# Side-chain swaps in a minibinder against a streptococcal RNase H/acid phosphatase

The target is the bifunctional RNase H/acid phosphatase from Streptococcus, or possibly one domain of it.

Target sequence: MKPTVCGQADLALLGIEMKVIFVRYGEPDYHELEERSYTGFGLDLAPLSEQGRRQAQELCQHPLLRSADLLVSSAMTRALETASYLIRDRQLPLFVEPLLHEWQVYQTGRGNFEKARSLFLENNGALLPSSPIQYETAEEMKARFVDCMAKYRDYQTVVLVAHRMLIRQFVPDKQIDFCQVIECEIEI

Starting binder sequence: KTLEEQFNILQNRFWQHPDGGSPLTADEYEKAFAYLEQVVEVINKMKAAGMDPAKIAEHIDNALFMMKMFDKWMAEDGVDKYNTDGLRAAL

This is the structural model for those sequences.
Amino acid sequence: MKPTVCGQADLALLGIEMKVIFVRYGEPDYHELEERSYTGFGLDLAPLSEQGRRQAQELCQHPLLRSADLLVSSAMTRALETASYLIRDRQLPLFVEPLLHEWQVYQTGRGNFEKARSLFLENNGALLPSSPIQYETAEEMKARFVDCMAKYRDYQTVVLVAHRMLIRQFVPDKQIDFCQVIECEIEI
Amino acid sequence: KTLEEQFNILQNRFWQHPDGGSPLTADEYEKAFAYLEQVVEVINKMKAAGMDPAKIAEHIDNALFMMKMFDKWMAEDGVDKYNTDGLRAAL
Repeated sequence: MKPTVCGQADLALLGIEMKVIFVRYGEPDYHELEERSYTGFGLDLAPLSEQGRRQAQELCQHPLLRSADLLVSSAMTRALETASYLIRDRQLPLFVEPLLHEWQVYQTGRGNFEKARSLFLENNGALLPSSPIQYETAEEMKARFVDCMAKYRDYQTVVLVAHRMLIRQFVPDKQIDFCQVIECEIEI
Repeated sequence: KTLEEQFNILQNRFWQHPDGGSPLTADEYEKAFAYLEQVVEVINKMKAAGMDPAKIAEHIDNALFMMKMFDKWMAEDGVDKYNTDGLRAAL
């Protein structure tokens, strides 16, 4: 699969660009946690499914990863497990970045997450004052991303193992599959 | 599994199968509709058990949102095999 390249013109006004390779984590398996009635924090313990592990193993052969200088992963188990496959055959430093987490919804539960996602998309990432569900705005998400990426500005090519809603803020793709690789230039 | 836990499991299953929304496969539609049927059944068991009306109303609201999204996917995919009107009426 050829990576999607983010529009460089969108970011050139600030004069500093960083080459980023986004990787969405592999398919997670929530089955055991659901059977034990885990919610919230406990669901972030979810490992990759068998399919997710195969996806991550296949990802090791991706040509864009050959040029990587650094691997940065979200702190979520599914992202870290995906990252663990990417470093097995390489001498890449790995950092765990707390601010690389998924889009935040401030009411718990899968129903609230899906309702919030519907509102977020309808409102182009804005949060209306009367919103029935509180969530992180697109501006807030982009701001924390830019802030945390400044830590890694001395690296030429950084691979980020991250989440669909966050990645979607920087790329034109609406469908982002598990272990999809998307090359992008981000101004920091 | 308590009725609350059953509802939560069914809701998670409903959302897992259409990851990213439409388009859905025929198998995904069949599973999603079955989960909607089971969600309605669990809510009606909650009512029969005399559970807190405020919690039941919250579960109904979540079920109605699931049906709204299911209907939206069907419209986007040109699917007319399933009808959620009976499920809405049973809530």

All structures and effects are computed rather than measured, each effect by comparing predicted interfaces.

## 1. W15Y

Binder W15, in helix 1, lies against target R110 and E114 and makes a backbone hydrogen bond to R110. The swap to tyrosine is predicted to be strongly deleterious. The mutant cannot be placed reliably on the target, suggesting that this particular sequence depends on the broad indole ring.

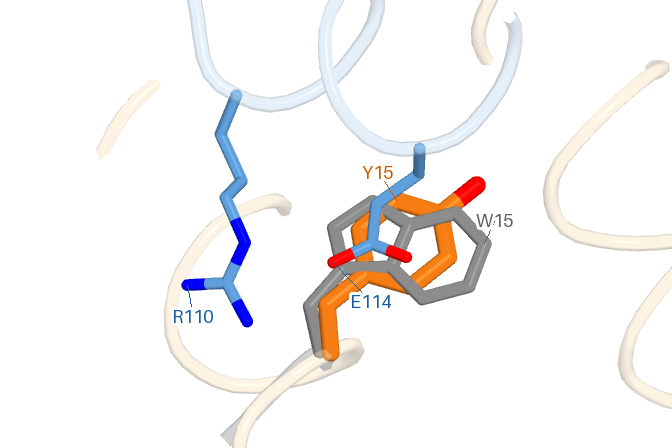
W15Y laid onto the parent's pose near target R110 and E114, with the old side chain gray, the new one orange and target residues blue. These views use one predicted model apiece and draw its polar contacts as dashes; the text goes by what most predictions agree on, which may be fewer bonds.

## 2. N12E

Binder N12, in helix 1, rests against target E34 and hydrogen-bonds to it. With glutamate here, computed binding goes down sharply. No dependable binding mode emerges, plausibly because the new carboxylate repels E34.

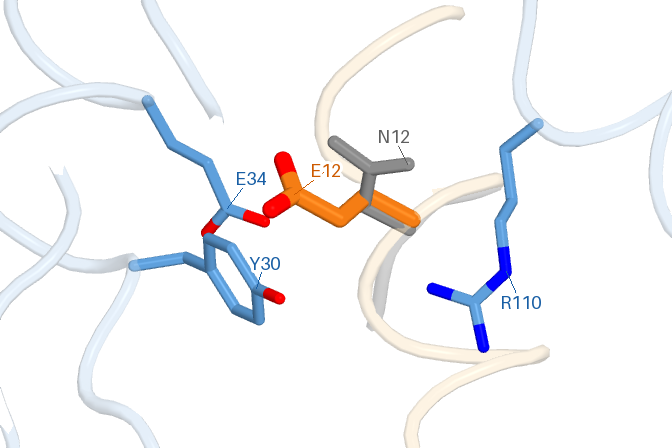
N12E superposed on the parent's pose, with target Y30, E34 and R110.

## 3. E5Q

Early in helix 1, binder E5 touches target S37 and forms a hydrogen bond with it. Glutamine is predicted to be beneficial, and this mutant becomes the parent sequence. Q5 only grazes target E35 and S37, so the gain may come from removing negative charge near E35.

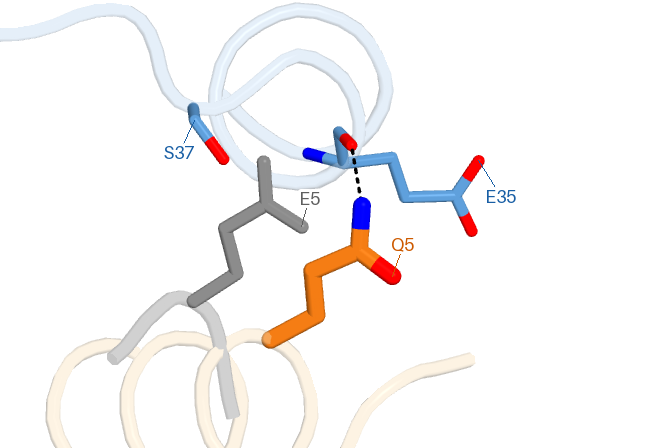
E5Q beside target E35 and S37.

## 4. Q11K

Binder Q11, in helix 1, makes glancing contact with target R110 and G111. Lysine is predicted to be severely damaging. The modelled placement becomes uncertain, perhaps because a positive charge now sits close to R110.

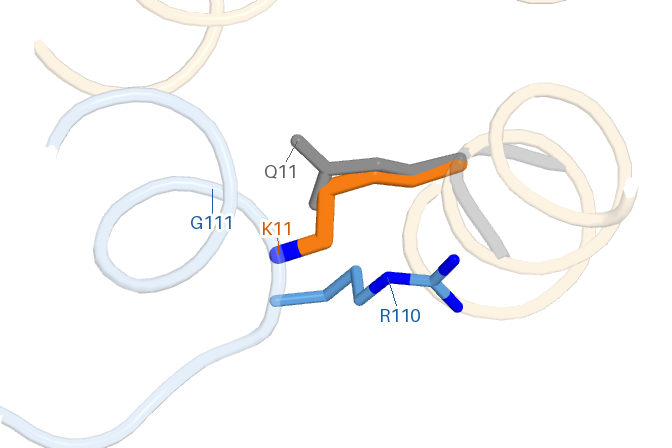
Q11K overlaid on the parent's pose, with target R110 and G111.

## 5. P18R

Binder P18, near the end of helix 1, has no consistent contact with the target. Computed binding goes up with arginine, which is carried forward. The R18 backbone hydrogen-bonds to target R164. Elsewhere, binder R13 gains a salt bridge to target E35, binder Q16 settles against target Y30, and binder D19 trades its salt bridge with target R24 for a backbone hydrogen bond. Releasing proline's backbone constraint may let the helix seat better.

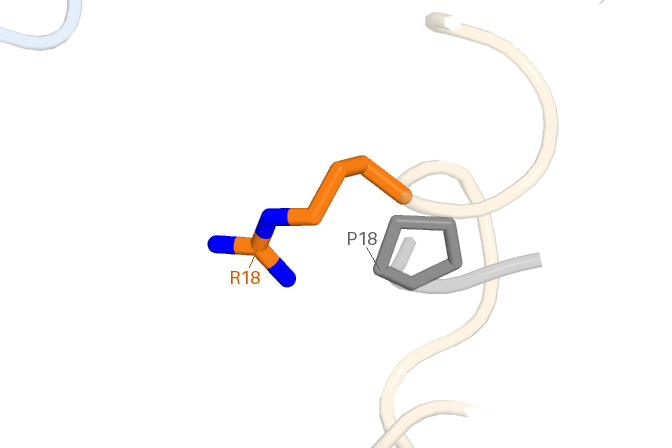
P18R, with no target residue near enough to draw.

## 6. R13Q and S22T

Binder R13, in helix 1, forms salt bridges with target E34 and E35, while S22, in the following loop, hydrogen-bonds to target Q175. Together the swaps are predicted to be strongly deleterious. T22 keeps the bond to Q175, but Q13 disengages and binder Q16 loses target Y30 and E34. New hydrogen bonds from binder Q5, Q11 and N12 do not compensate. Lost charge pairing is a likely cause, although neither swap is tested alone.

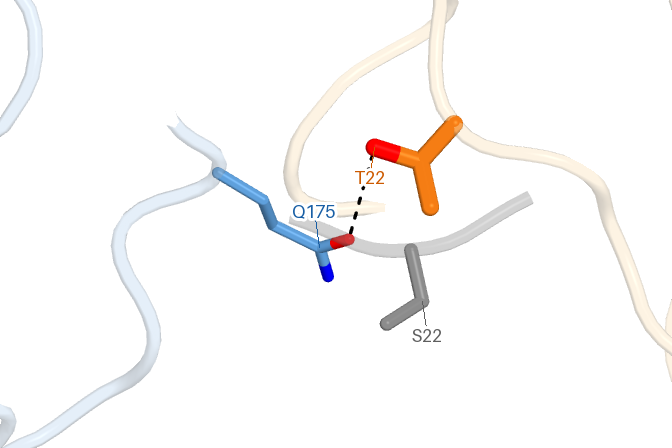
S22T and target Q175, with the old binder laid onto the new pose.

## 7. N12D

In the parent sequence, binder N12 now only brushes target E34 and R110. Aspartate sends computed binding far down. D12 puts its negative charge near E34, while binder R13 loses its salt bridge to that residue and binder Q16 leaves target Y30. As with N12E, repulsion between acids is the probable explanation.

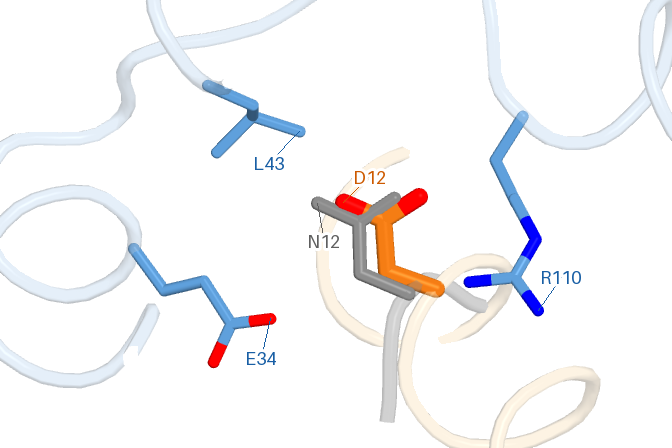
N12D among target E34, L43 and R110.

## 8. F65Y

Binder F65, in helix 3, sits against target E114, K115 and S118. Tyrosine is predicted to be highly damaging. The mutant has no well-defined docking arrangement, which may mean that the site cannot accommodate the added hydroxyl.

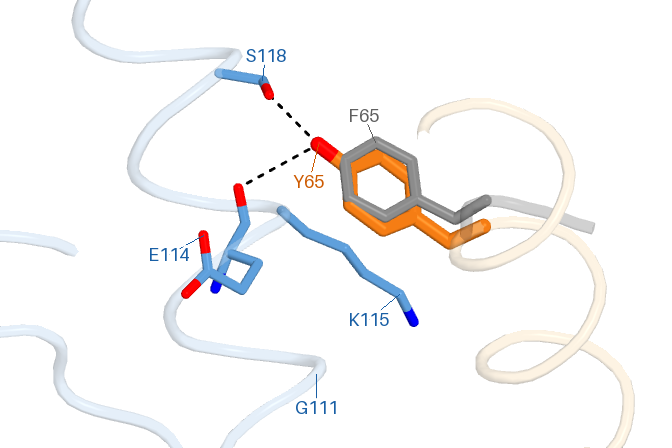
F65Y with target G111, E114, K115 and S118.

## 9. N12H and S22N

Binder N12 lightly contacts target E34 and R110, and binder S22 hydrogen-bonds to target Q175. This pair of swaps is predicted to be deleterious. H12 lies against target Y30, E34 and R110 and hydrogen-bonds to E34, while N22 bonds to target D177. Binder Q16 loses Y30, and the salt bridge from binder D19 moves from target R110 to R24. The bulkier histidine may displace useful contacts, but its effect cannot be separated from that of S22N.

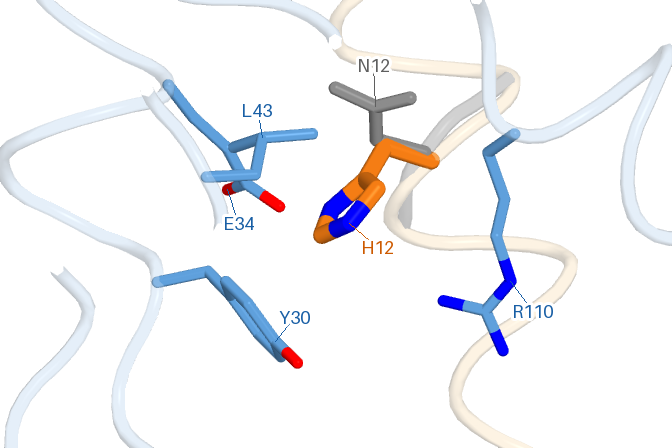
N12H with target Y30, E34, L43 and R110.

## 10. R13Y

Binder R13 pairs with the carboxylates of target E34 and E35. When tyrosine replaces it, computed binding goes down. Y13 leans on target H31 and hydrogen-bonds to E35, and binder Q16 again parts from target Y30. A neutral ring appears to be a poor substitute for a positive charge at this acidic patch.

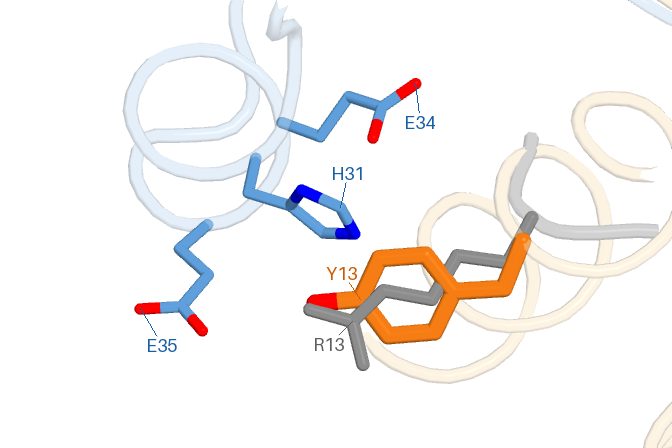
R13Y near target H31, E34 and E35.

## 11. W15Y and G20K

Binder W15 rests on target R110 and E114, with a backbone hydrogen bond to R110. In the loop after helix 1, the backbone of binder G20 bonds to target R164. The double swap is predicted to be advantageous, and both changes enter the parent sequence.

Y15 preserves the tryptophan's contacts, and K20 lies against target F178, plausibly through its long aliphatic stem. Binder R13 gains a hydrogen bond to target H31, while binder G21 loses its backbone bond to target Q175. Since W15Y alone is predicted to be strongly deleterious in the starting sequence, its effect seems to depend on context. G20K, the earlier E5Q and P18R, or some combination may provide the support it needs.

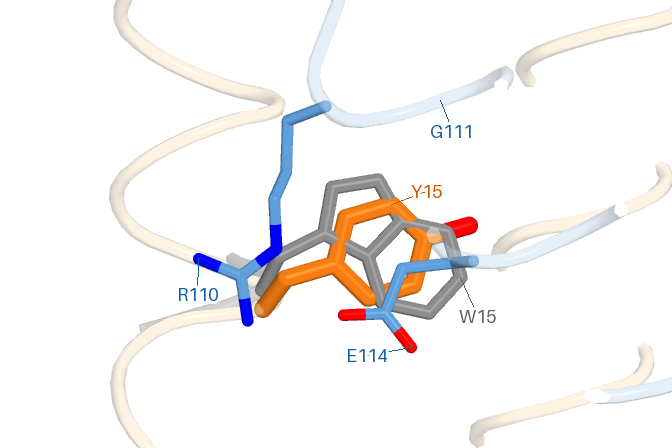
W15Y with target R110, G111 and E114.

## 12. N83S

Binder N83 occupies a loop and does not steadily engage the target. Serine is predicted to be neutral and is not retained. S83 also finds no partner, which fits the lack of effect.

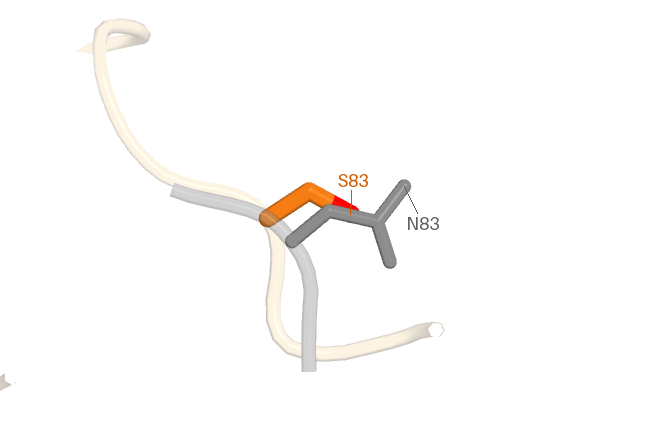
N83S, with no target residue within drawing distance.

## 13. R13N and D19L

Binder R13 hydrogen-bonds to target H31 and forms salt bridges with E34 and E35. Binder D19, at the end of helix 1, pairs with target R110 and makes backbone hydrogen bonds to target R24 and R164. Computed binding falls steeply for this mutant.

N13 makes no lasting contact, while L19 keeps the backbone bond to R24 and touches target Y30. Binder N12 moves against E34, but binder I9, Y15 and Q16 each lose an interaction. Removing complementary charges probably loosens the helix, though each swap's share is unknown.

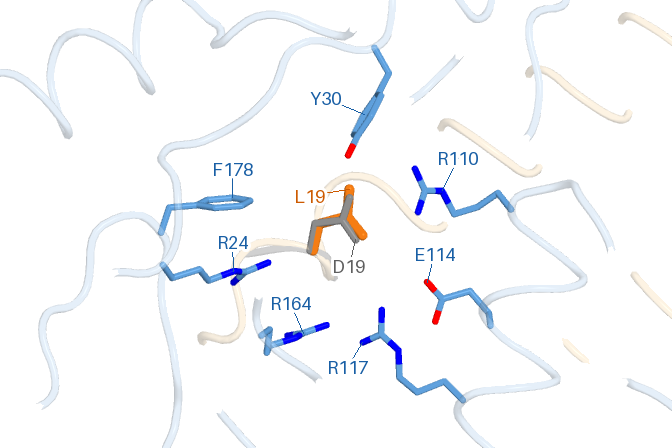
D19L with target R24, Y30, R110, E114, R117, R164 and F178.

## 14. E58K and D77N

Binder E58 and D77, both in helix 3, lack persistent target contacts. The swaps are predicted to be tolerated, with essentially no change, and the parent sequence stays as it is. Neither new side chain engages the target, which likely explains the result. Binder N12 gains a hydrogen bond to target E34, and binder D19 loses its backbone bond to target R164.

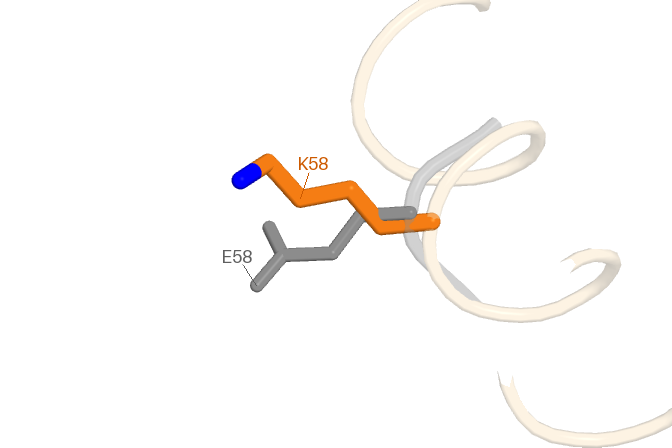
E58K, with no target residue close enough to show.

## 15. F65W

Binder F65 now nestles against target E114 and K115. Tryptophan is predicted to be deleterious. W65 keeps only the contact with K115. Taken with F65Y, this suggests that the site fits a plain phenyl ring better than a larger, more polar aromatic group.

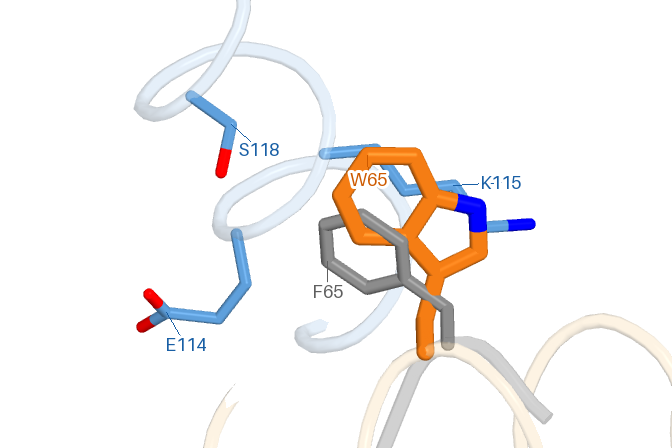
F65W beside target E114, K115 and S118.

## 16. K1H and D61E

The binder's N-terminal K1 lies against target E35, forming a salt bridge with it and a hydrogen bond to its backbone. Binder D61, in helix 3, forms a salt bridge with target K115. The combination is predicted to be neutral and is not carried forward. H1 retains only the hydrogen bond, and E61 scarcely reaches K115. These salt bridges may contribute little, although opposing effects of the two swaps cannot be excluded.

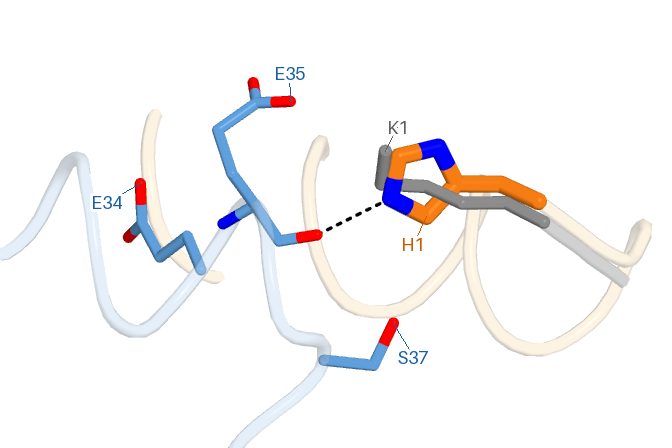
K1H near target E34, E35 and S37.

## Final design

The best design carries E5Q, W15Y, P18R and G20K. Its computed binding is far better than that of the starting sequence, and its interface is modelled with confidence.

Final binder sequence: KTLEQQFNILQNRFYQHRDKGSPLTADEYEKAFAYLEQVVEVINKMKAAGMDPAKIAEHIDNALFMMKMFDKWMAEDGVDKYNTDGLRAAL

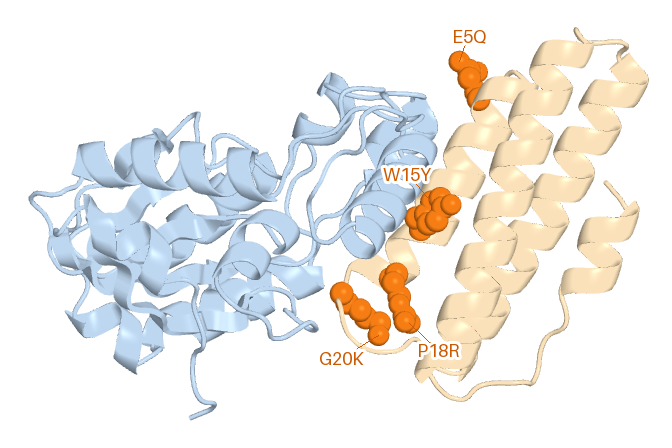
The whole final complex, with the target pale blue, the binder pale orange and side chains that differ from the start as orange spheres.

## What the predictions favor

Binder helix 1 carries most of the interface, and the predictions favor matching its charges to the target's. Near target E34, E35 and S37, they prefer arginine at binder position 13 and neutral amides at 5 and 12. Binder I9 lies against target E34, and binder Q16 against target Y30. Near target R110, the favored design keeps a neutral Q11, an acidic D19 and an aromatic residue at 15, where tyrosine succeeds only alongside the other retained swaps.

Around the end of that helix, arginine is preferred to proline at binder position 18, and binder K20 reaches target F178, though its own contribution is not isolated. Helix 3 supplies F65 against target E114 and K115, while binder D61 and N62 make polar contacts with K115.

The predictions argue against acids at binder position 12, lysine at 11, loss of the positive charge at 13, and tyrosine or tryptophan at 65. The swaps tried away from the interface, at 58, 77 and 83, offer no computed gain.